# A helical minibinder against a Neptuniibacter ankyrin repeat protein

A methionine lies near the middle of the site, with a leucine beside it and polar and charged residues around the rim. It belongs to the target, an ankyrin repeat domain-containing protein from Neptuniibacter, and the binder is a 91-residue minibinder. All structures and binding outcomes here are computed, and none has been checked by experiment.

Target sequence: MLKLFKSDPLAQACKTIDSGDMQKLAQCLRKISTDELNQPVSDTQPPLAEYCIRQQSPSALKLVLNHGANPNLQVQKDKHNSLTQLALAQDNSLPLLTALYNAGSEADPTQLALQCFDYCEPNTLMLHLSFLLQQGARLNSKIVHQAFIRADLQLIHFIINSGANKPEDFYEQDYSEQVVSYAEKCWQDLEIRKMFL

Starting design: MSVKEKVIELFEKFENLLKKDGKDEKDLKYDPKDIKDTDDIYRALSYLFRAIMQFLVERVMNGKGSDDEIDKKAIQLPKLANQYVKELQKQ

Predicted complex (target, then binder):
């Protein structure tokens, strides 16, 4: 009882994350070792990096990661999920993902790019894909297919101009005439552009 | 120069391309001067990405593009947006 209430800087860190007091959070973090930082706060509270993501606090997450939290930890209650997958599910996913990659997350940006089609609103999807391409994502045939089934010409234009190749099974996917015609024009325009380089 | 100021400049670059294409910049439904916080910056950049892609789609459908200077400049603007997202994290 006394150890939890009076001398538990991990519990105090959670309170400062909840309140948004980054100065107090920084003070708490100086009392926490790297090993402690990567352990659950309590039987019911996850490690601080996961806690920051669940509280949707990129500023707190940045501080915790800068103090040595491991960006590659598994999610406490679901060892199949990474911190980046948890971050992708949040309303403010992009600043959370940015903090994790800046801290050295080894998450596969191609896998995350594919998952964006399930998690991201249409209005934010291209910004997420653009960020993940900068992290090294590749536009494989699965990602290309996901873009094309949406029949969104803006998204198709973006994907093709980001370097997507025509998949070998492109004509077997039964895309609409409008989608096929537009995509072919985009690829033809890229070939003309390359001739003038 | 702040990230907000860079985003405003990026909108101005796009507005200039709209003018060169004979379009009215009043068609933009987002004013980057209204940015108040970091969330607004991400919303502004998300809007701008779609607006630029819509502009390029319309030009392709009208038989323009490929070697046109307007299209070459417009396709570079998303790359700058990527840089600004990265800079925002360092603040």
């Amino acid at each position: 009882m006394l150890k939890l209430f009076k001398s538990d800087p991990l519990a105090q860190a959670c309170k400062t994350i909840d309140s948004g007091d980054m100065q107090k959070l920084a003070q708490c973090l100086r009392k926490i070792s790297t090993d402690e930082l990567n352990q659950p706060v309590s039987d019911t509270q996850p490690p601080l990096a996961e806690y920051c993501i669940r509280q949707q606090s990129p500023s707190a997450l940045k501080l915790v990661l800068n103090h040595g939290a491991n960006p590659n930890l598994q999610v406490q209650k679901d060892k199949h999920n990474s911190l980046t997958q948890l971050a992708l599910a949040q309303d403010n996913s992009l600043p959370l993902l940015t903090a994790l990659y800046n801290a050295g997350s080894e998450a596969d940006p191609t896998q995350l790019a594919l998952q964006c089609f399930d998690y991201c609103e249409p209005n934010t999807l291209m910004l997420h894909l653009s960020f993940l391409l900068q992290q090294g994502a590749r536009l494989n045939s699965k990602i290309v297919h996901q873009a094309f089934i949406r029949a969104d010409l803006q998204l198709i234009h973006f994907i093709i101009n980001s370097g997507a190749n025509k998949p070998e099974d492109f004509y077997e996917q039964d895309y609409s005439e409008q989608v096929v015609s537009y995509a072919e024009k985009c690829w033809q325009d890229l070939e003309i552009r390359k001739m003038f380089l | 120069m702040s990230v907000k100021e860079k985003v405003i400049e990026l909108f101005e670059k796009f507005e200039n391309l709209l003018k060169k294409d004979g379009k009215d910049e009043k068609d933009l439904k987002y004013d980057p001067k209204d940015i108040k916080d970091t969330d607004d910056i991400y919303r502004a950049l998300s809007y701008l990405f779609r607006a630029i892609m819509q502009f390029l789609v319309e030009r392709v459908m009208n038989g323009k593009g490929s070697d046109d200077e307007i299209d070459k400049k417009a396709i570079q603007l998303p790359k700058l947006a990527n840089q600004y997202v990265k800079e925002l994290q360092k603040q």

That methionine is the target's M126. In the starting model, the binder's helix 3 covers it with F49, R50 and M53, and runs from the target's L94 and P95 at one end to Y182 and K185 at the other. The binder's helix 4 lies alongside, meeting the target's S130, F131 and T98. Each mutant is built on the best design so far and compared with it.

## The end of helix 4

The sequence containing K86G is predicted to bind the target more loosely. The binder's K86, on helix 4, only grazes the target's Q134, and glycine makes no lasting contact. The binder's Q89 also loses touch with the target's N102. Glycine favors a helix less than lysine does, which may unsettle this stretch.

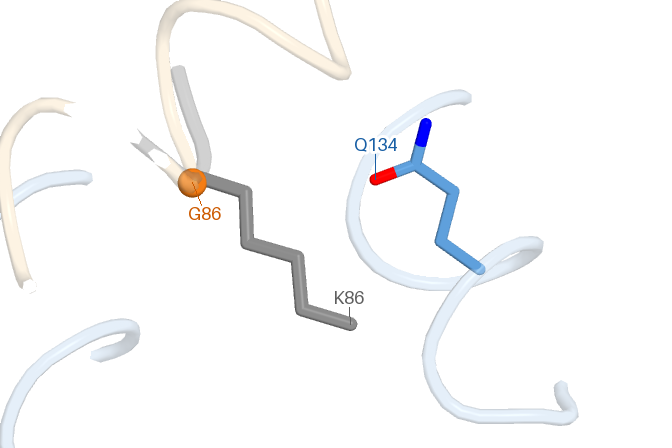
K86G near the target's Q134, with the old side chain in gray, the new one in orange and target residues in blue. In every panel, a dashed line is a polar contact in that particular model; some don't hold up in repeat predictions, and the text doesn't count them.

As a variant of the starting design, K90D is predicted to be about as effective a binder. The lysine at the end of helix 4 has no stable partner, and aspartate merely brushes the target's N102. Reversing the charge seems to matter little with so little contact, and the swap is not kept.

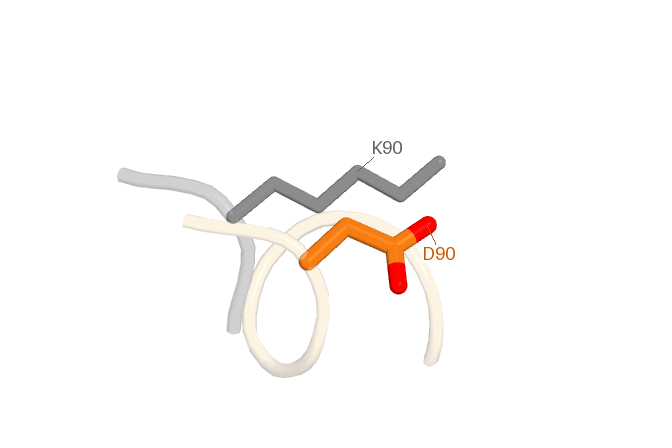
K90D, with the old binder laid onto the new pose and no target residue near enough to be drawn.

## Helix 3 and its flanks

The thing to know about Y42R is that it greatly weakens the predicted interaction. The binder's Y42 rests its ring against the target's L94 and P95. With arginine, the binder cannot be placed reliably, so there are no new contacts to read. A long, charged side chain may be a poor match for this nonpolar spot.

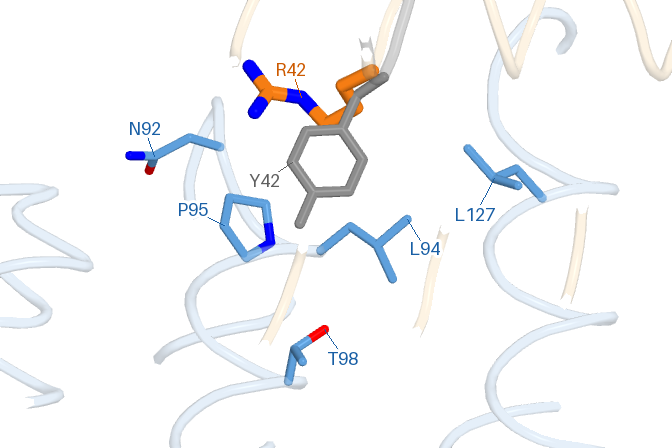
Y42R laid onto the earlier pose, among the target's N92, L94, P95, T98 and L127.

The mutant carrying R43K+R50Q binds more loosely in the model. Binder position 43 has no steady partner with either side chain. The binder's R50 lies against the target's N123 and M126 and forms a salt bridge with D152, whereas glutamine offers a hydrogen bond to the target's Q154 instead. The binder's Q89 again leaves the target's N102. Losing the charge pair is a plausible cause, though the swaps are not separated.

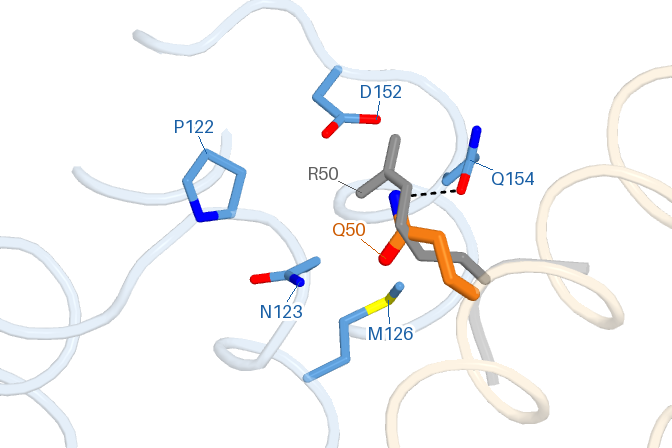
R50Q, with the target's P122, N123, M126, D152 and Q154.

D67Q+N82Q is expected to be a much weaker binder than the starting design. The binder's loop residue D67 only skims the target's F196, while N82, on helix 4, sits against the target's S130 and hydrogen bonds to it. The mutant has no dependable docking position. Glutamine's extra carbon could push the amide past its partner, but the loop swap may also contribute.

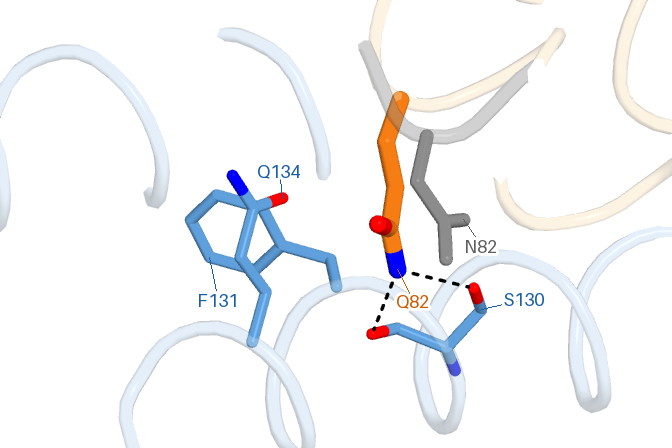
N82Q, with the target's S130, F131 and Q134.

V60E+S66L sharply weakens the modeled interaction. The binder's V60 nestles against the target's Y182 and K185. In the following loop, S66 touches the target's D189 and makes a backbone hydrogen bond to R193. The mutant's placement is uncertain. It puts a charge in a nonpolar contact and a greasy side chain beside charged residues, and either could be costly.

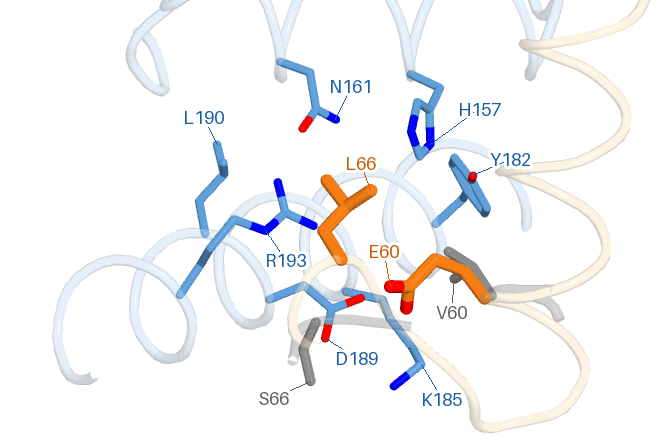
V60E+S66L laid onto the earlier pose, with target residues including Y182, K185, D189 and R193.

## The rim around the target's K62 and L94

The sequence containing R43K+K90D is predicted to bind more tightly. The binder's K43, like the arginine before it, stays clear of the target. D90, replacing an unengaged lysine, now makes a backbone hydrogen bond to the target's K62 and a hydrogen bond to N102. The binder's D71 gains a salt bridge with the target's R193, and V85 reaches the target's L94, although Q89 gives up N102.

K90D alone made little difference, so the gain appears to need R43K, for reasons the contacts do not reveal. Both swaps are carried forward.

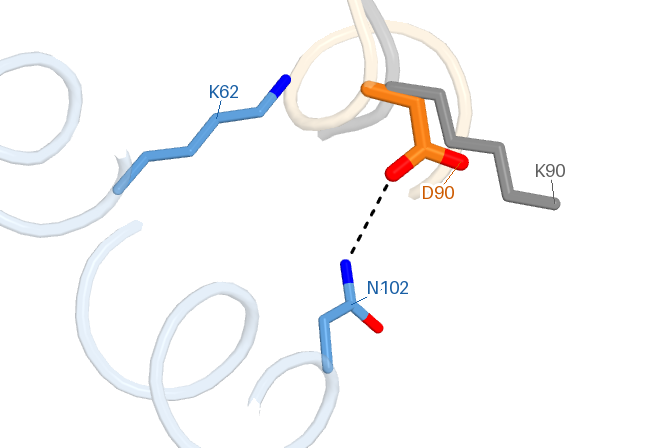
K90D, with the target's K62 and N102.

As a variant of this new best design, Y42Q is predicted to be a far stronger binder. Tyrosine leaned on the target's L94 and P95. Glutamine stays against L94, adds N92, and hydrogen bonds to the backbone of the target's D91, S93 and L94 and to the S93 side chain. The binder's S46 gains a hydrogen bond to the target's T124, and K86 settles against T98 and F131, while the hydrogen bonds from Q89 to the target's K62 and from D90 to N102 disappear.

An amide can both donate and accept hydrogen bonds, which suits the exposed backbone where a loop enters a helix. Given the arginine result, the benefit probably comes from this particular fit and not from polarity alone. Y42Q is kept.

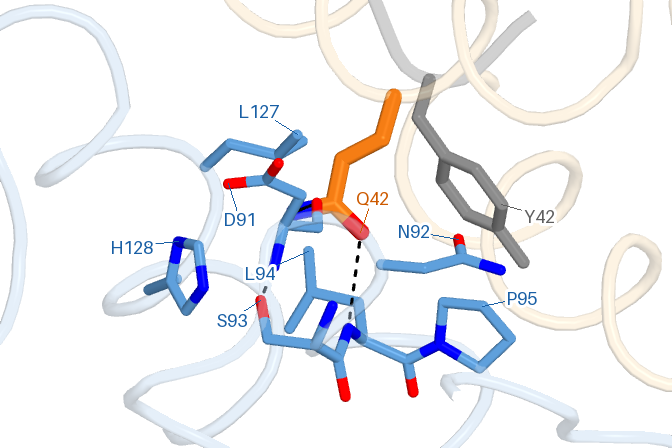
Y42Q, with target residues including D91, N92, S93, L94 and P95.

## Along the central contact

The thing to know about R50Y+K79H is that it weakens the predicted interaction considerably. Tyrosine at binder position 50 lies against the target's N123 and Q154, giving up arginine's contact with M126 and its salt bridge to D152. On helix 4, histidine loses K79's faint touch on the target's Q134. A few contacts appear elsewhere, but the binder's Q42 loses its hydrogen bonds to the target's S93. As with glutamine, a neutral position 50 cannot balance D152, which may explain part of the loss.

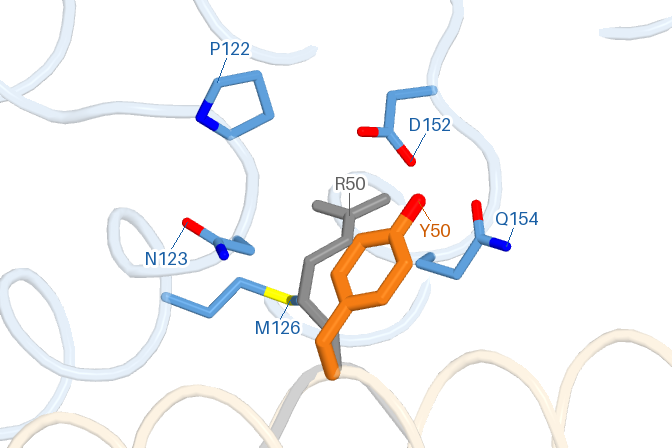
R50Y, with the target's P122, N123, M126, D152 and Q154.

The mutant with S46N+V60T is computed to bind more loosely. Asparagine at binder position 46 still touches the target's T124 but lacks serine's hydrogen bond. Threonine keeps valine's contacts with the target's Y182 and K185, with a hydroxyl in place of a methyl. Extra bulk at 46 or extra polarity at 60 could be responsible.

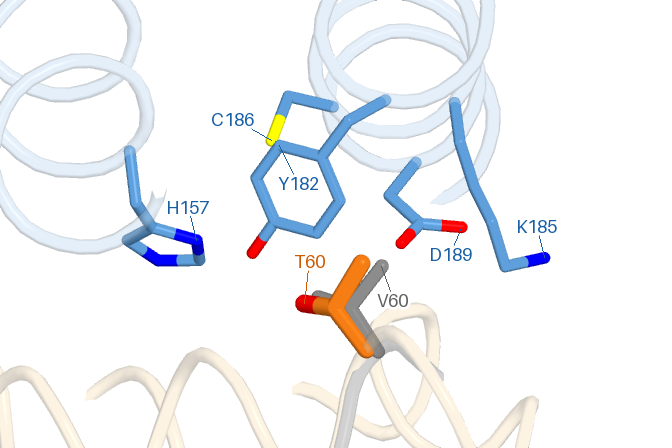
V60T, with the target's H157, Y182, K185, C186 and D189.

M53R+Q89L is predicted to be a much weaker binder than the best design so far. The binder's M53 fits among the target's M126, Q154 and F158, and Q89 lies against the target's K62 and T98. No trustworthy complex emerges for the mutant. Arginine may be too large for the central pocket, and leucine may suit the polar rim poorly, but their effects cannot be told apart.

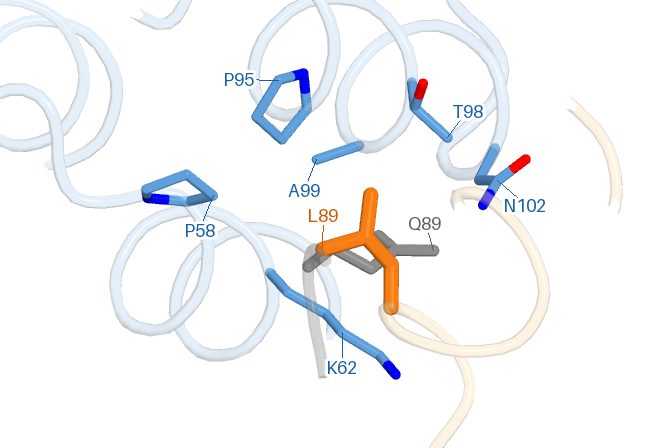
Q89L, with target residues including K62, P95, T98 and N102.

L56Y greatly weakens the modeled interaction. The binder's L56 rests on the target's H157, whereas the tyrosine touches and hydrogen bonds to the target's T98, far across the site. The whole binder has adopted a different pose, which suggests that the larger ring does not fit the original one.

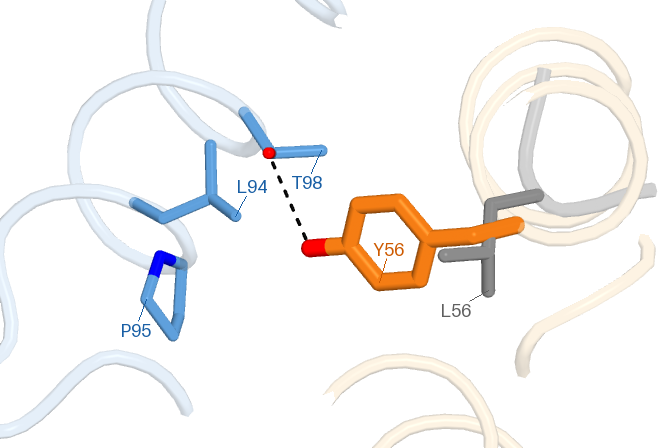
L56Y, with the old binder laid onto the new pose beside the target's L94, P95 and T98.

The sequence containing Q42Y+V85I is expected to bind far more loosely. The restored tyrosine returns to the target's L94 and P95 and forfeits glutamine's hydrogen bonds. On helix 4, isoleucine meets the target's L127 where valine met L94. Hydrogen bonds from the binder's S46 to the target's T124 and from G65 to R193 also go. Since Y42Q helped so much by itself, undoing it is the likely main cause.

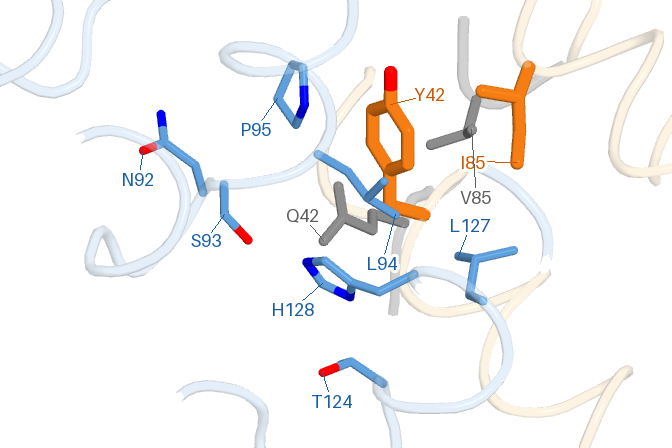
Q42Y+V85I, with target residues including N92, S93, L94, P95 and L127.

As a variant of the best design so far, R50Q+G65E is predicted to be a far weaker binder, and the model cannot settle on where it sits. Glutamine removes the charge that pairs the binder's R50 with the target's D152. Glutamate replaces a loop glycine whose backbone hydrogen bonds to the target's R193, and may restrict the loop's shape. Every mutant lacking R50 has fared worse, though each carries another swap.

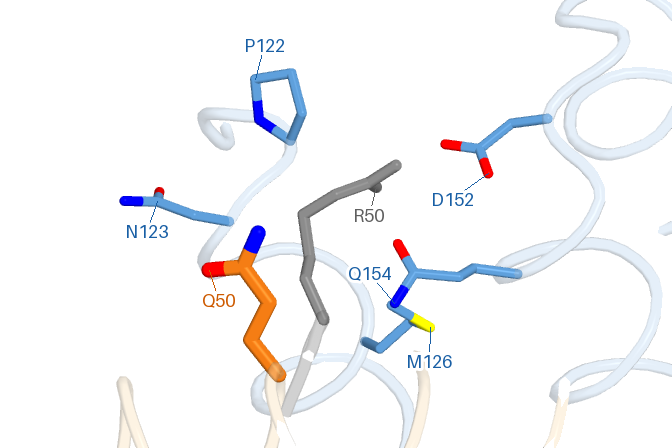
R50Q, with the target's M126 and D152 and nearby P122, N123 and Q154.

The thing to know about M53E is that it leaves the predicted interaction about where it was. Glutamate keeps methionine's contacts with the target's M126, Q154 and F158 and adds a hydrogen bond to H157. That bond may offset the cost of partly burying a charge, so this pocket seems to accept more than hydrophobic residues. M53 stays.

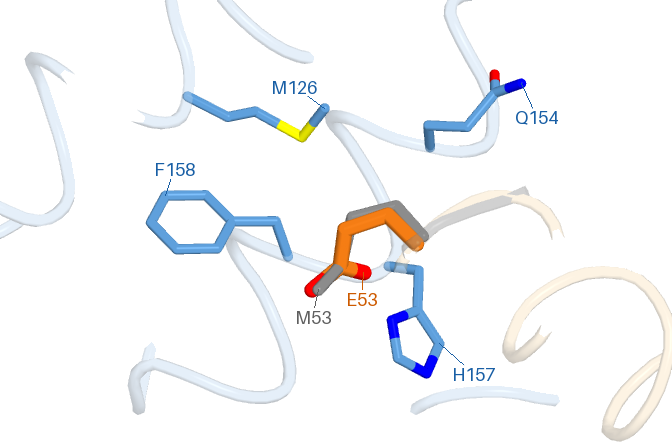
M53E, with the target's M126, Q154, H157 and F158.

The sequence containing S46G+K86G is predicted to bind more tightly. Glycine at binder position 46 gives up serine's hydrogen bond to the target's T124 and only brushes N123, T124 and L127. Glycine at 86 loses lysine's contacts with the target's F131 and Q134 and just grazes T98. Meanwhile, the binder's L45 and V85 reach the target's L127 and Y47 reaches N123, though G65 loses its bond to R193.

Smaller side chains may let the helices sit closer to the target. K86G alone hurt the starting design, so either S46G or the changed background probably matters, and neither glycine can be credited separately. Both are kept.

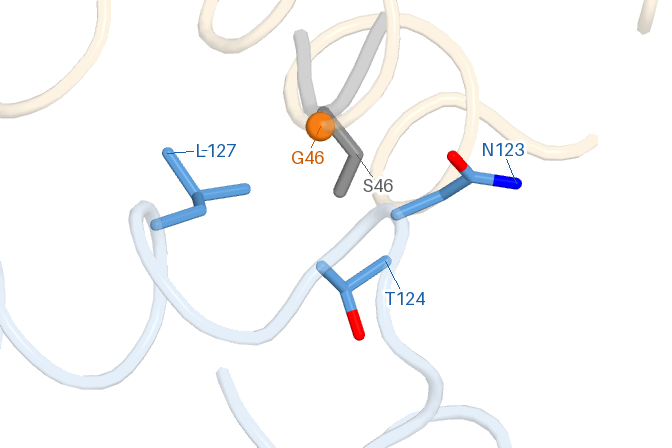
S46G, with the target's N123, T124 and L127.

## What the target wants

The best design overall carries Y42Q+R43K+S46G+K86G+K90D. It is predicted to bind far better than the starting design, and its interface is modeled with confidence.

Final design: MSVKEKVIELFEKFENLLKKDGKDEKDLKYDPKDIKDTDDIQKALGYLFRAIMQFLVERVMNGKGSDDEIDKKAIQLPKLANQYVGELQDQ

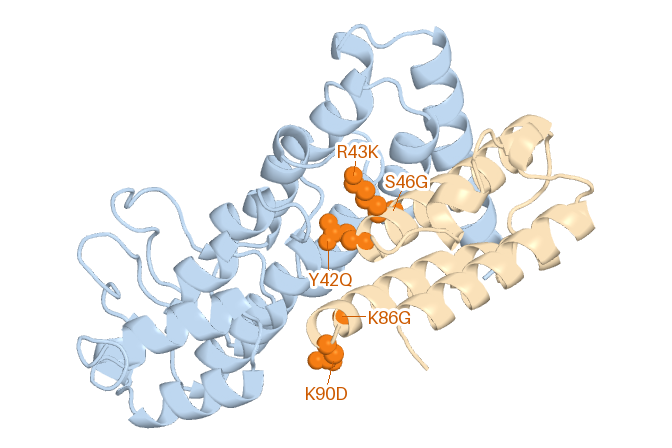
The final complex, with the target in pale blue, the binder in pale orange and the side chains that differ from the start as orange spheres.

The predictions favor a nonpolar center with well-matched polar groups around it. The binder's L45, F49, M53 and V85 cover the target's M126, L127 and F158, while L56, V57, V60 and M61 continue the contact over H157 and Y182. Position 53 also tolerates glutamate.

The clearest preference is for glutamine at binder position 42, bonding to the backbone of the target's D91 to L94. With less certainty, because the evidence comes from paired swaps, the models favor arginine at 50 opposite the target's D152, valine at 60, asparagine at 82 and glycines at 46 and 86 together. Aspartate at 90, which ends up in a salt bridge with the target's K62, helps when accompanied by K43.

The predictions argue against arginine or tyrosine at binder position 42 and tyrosine at 56. They also suggest caution in removing the charge at 50, putting arginine at 53, making 60 polar, or altering the binder loop that faces the target's R193.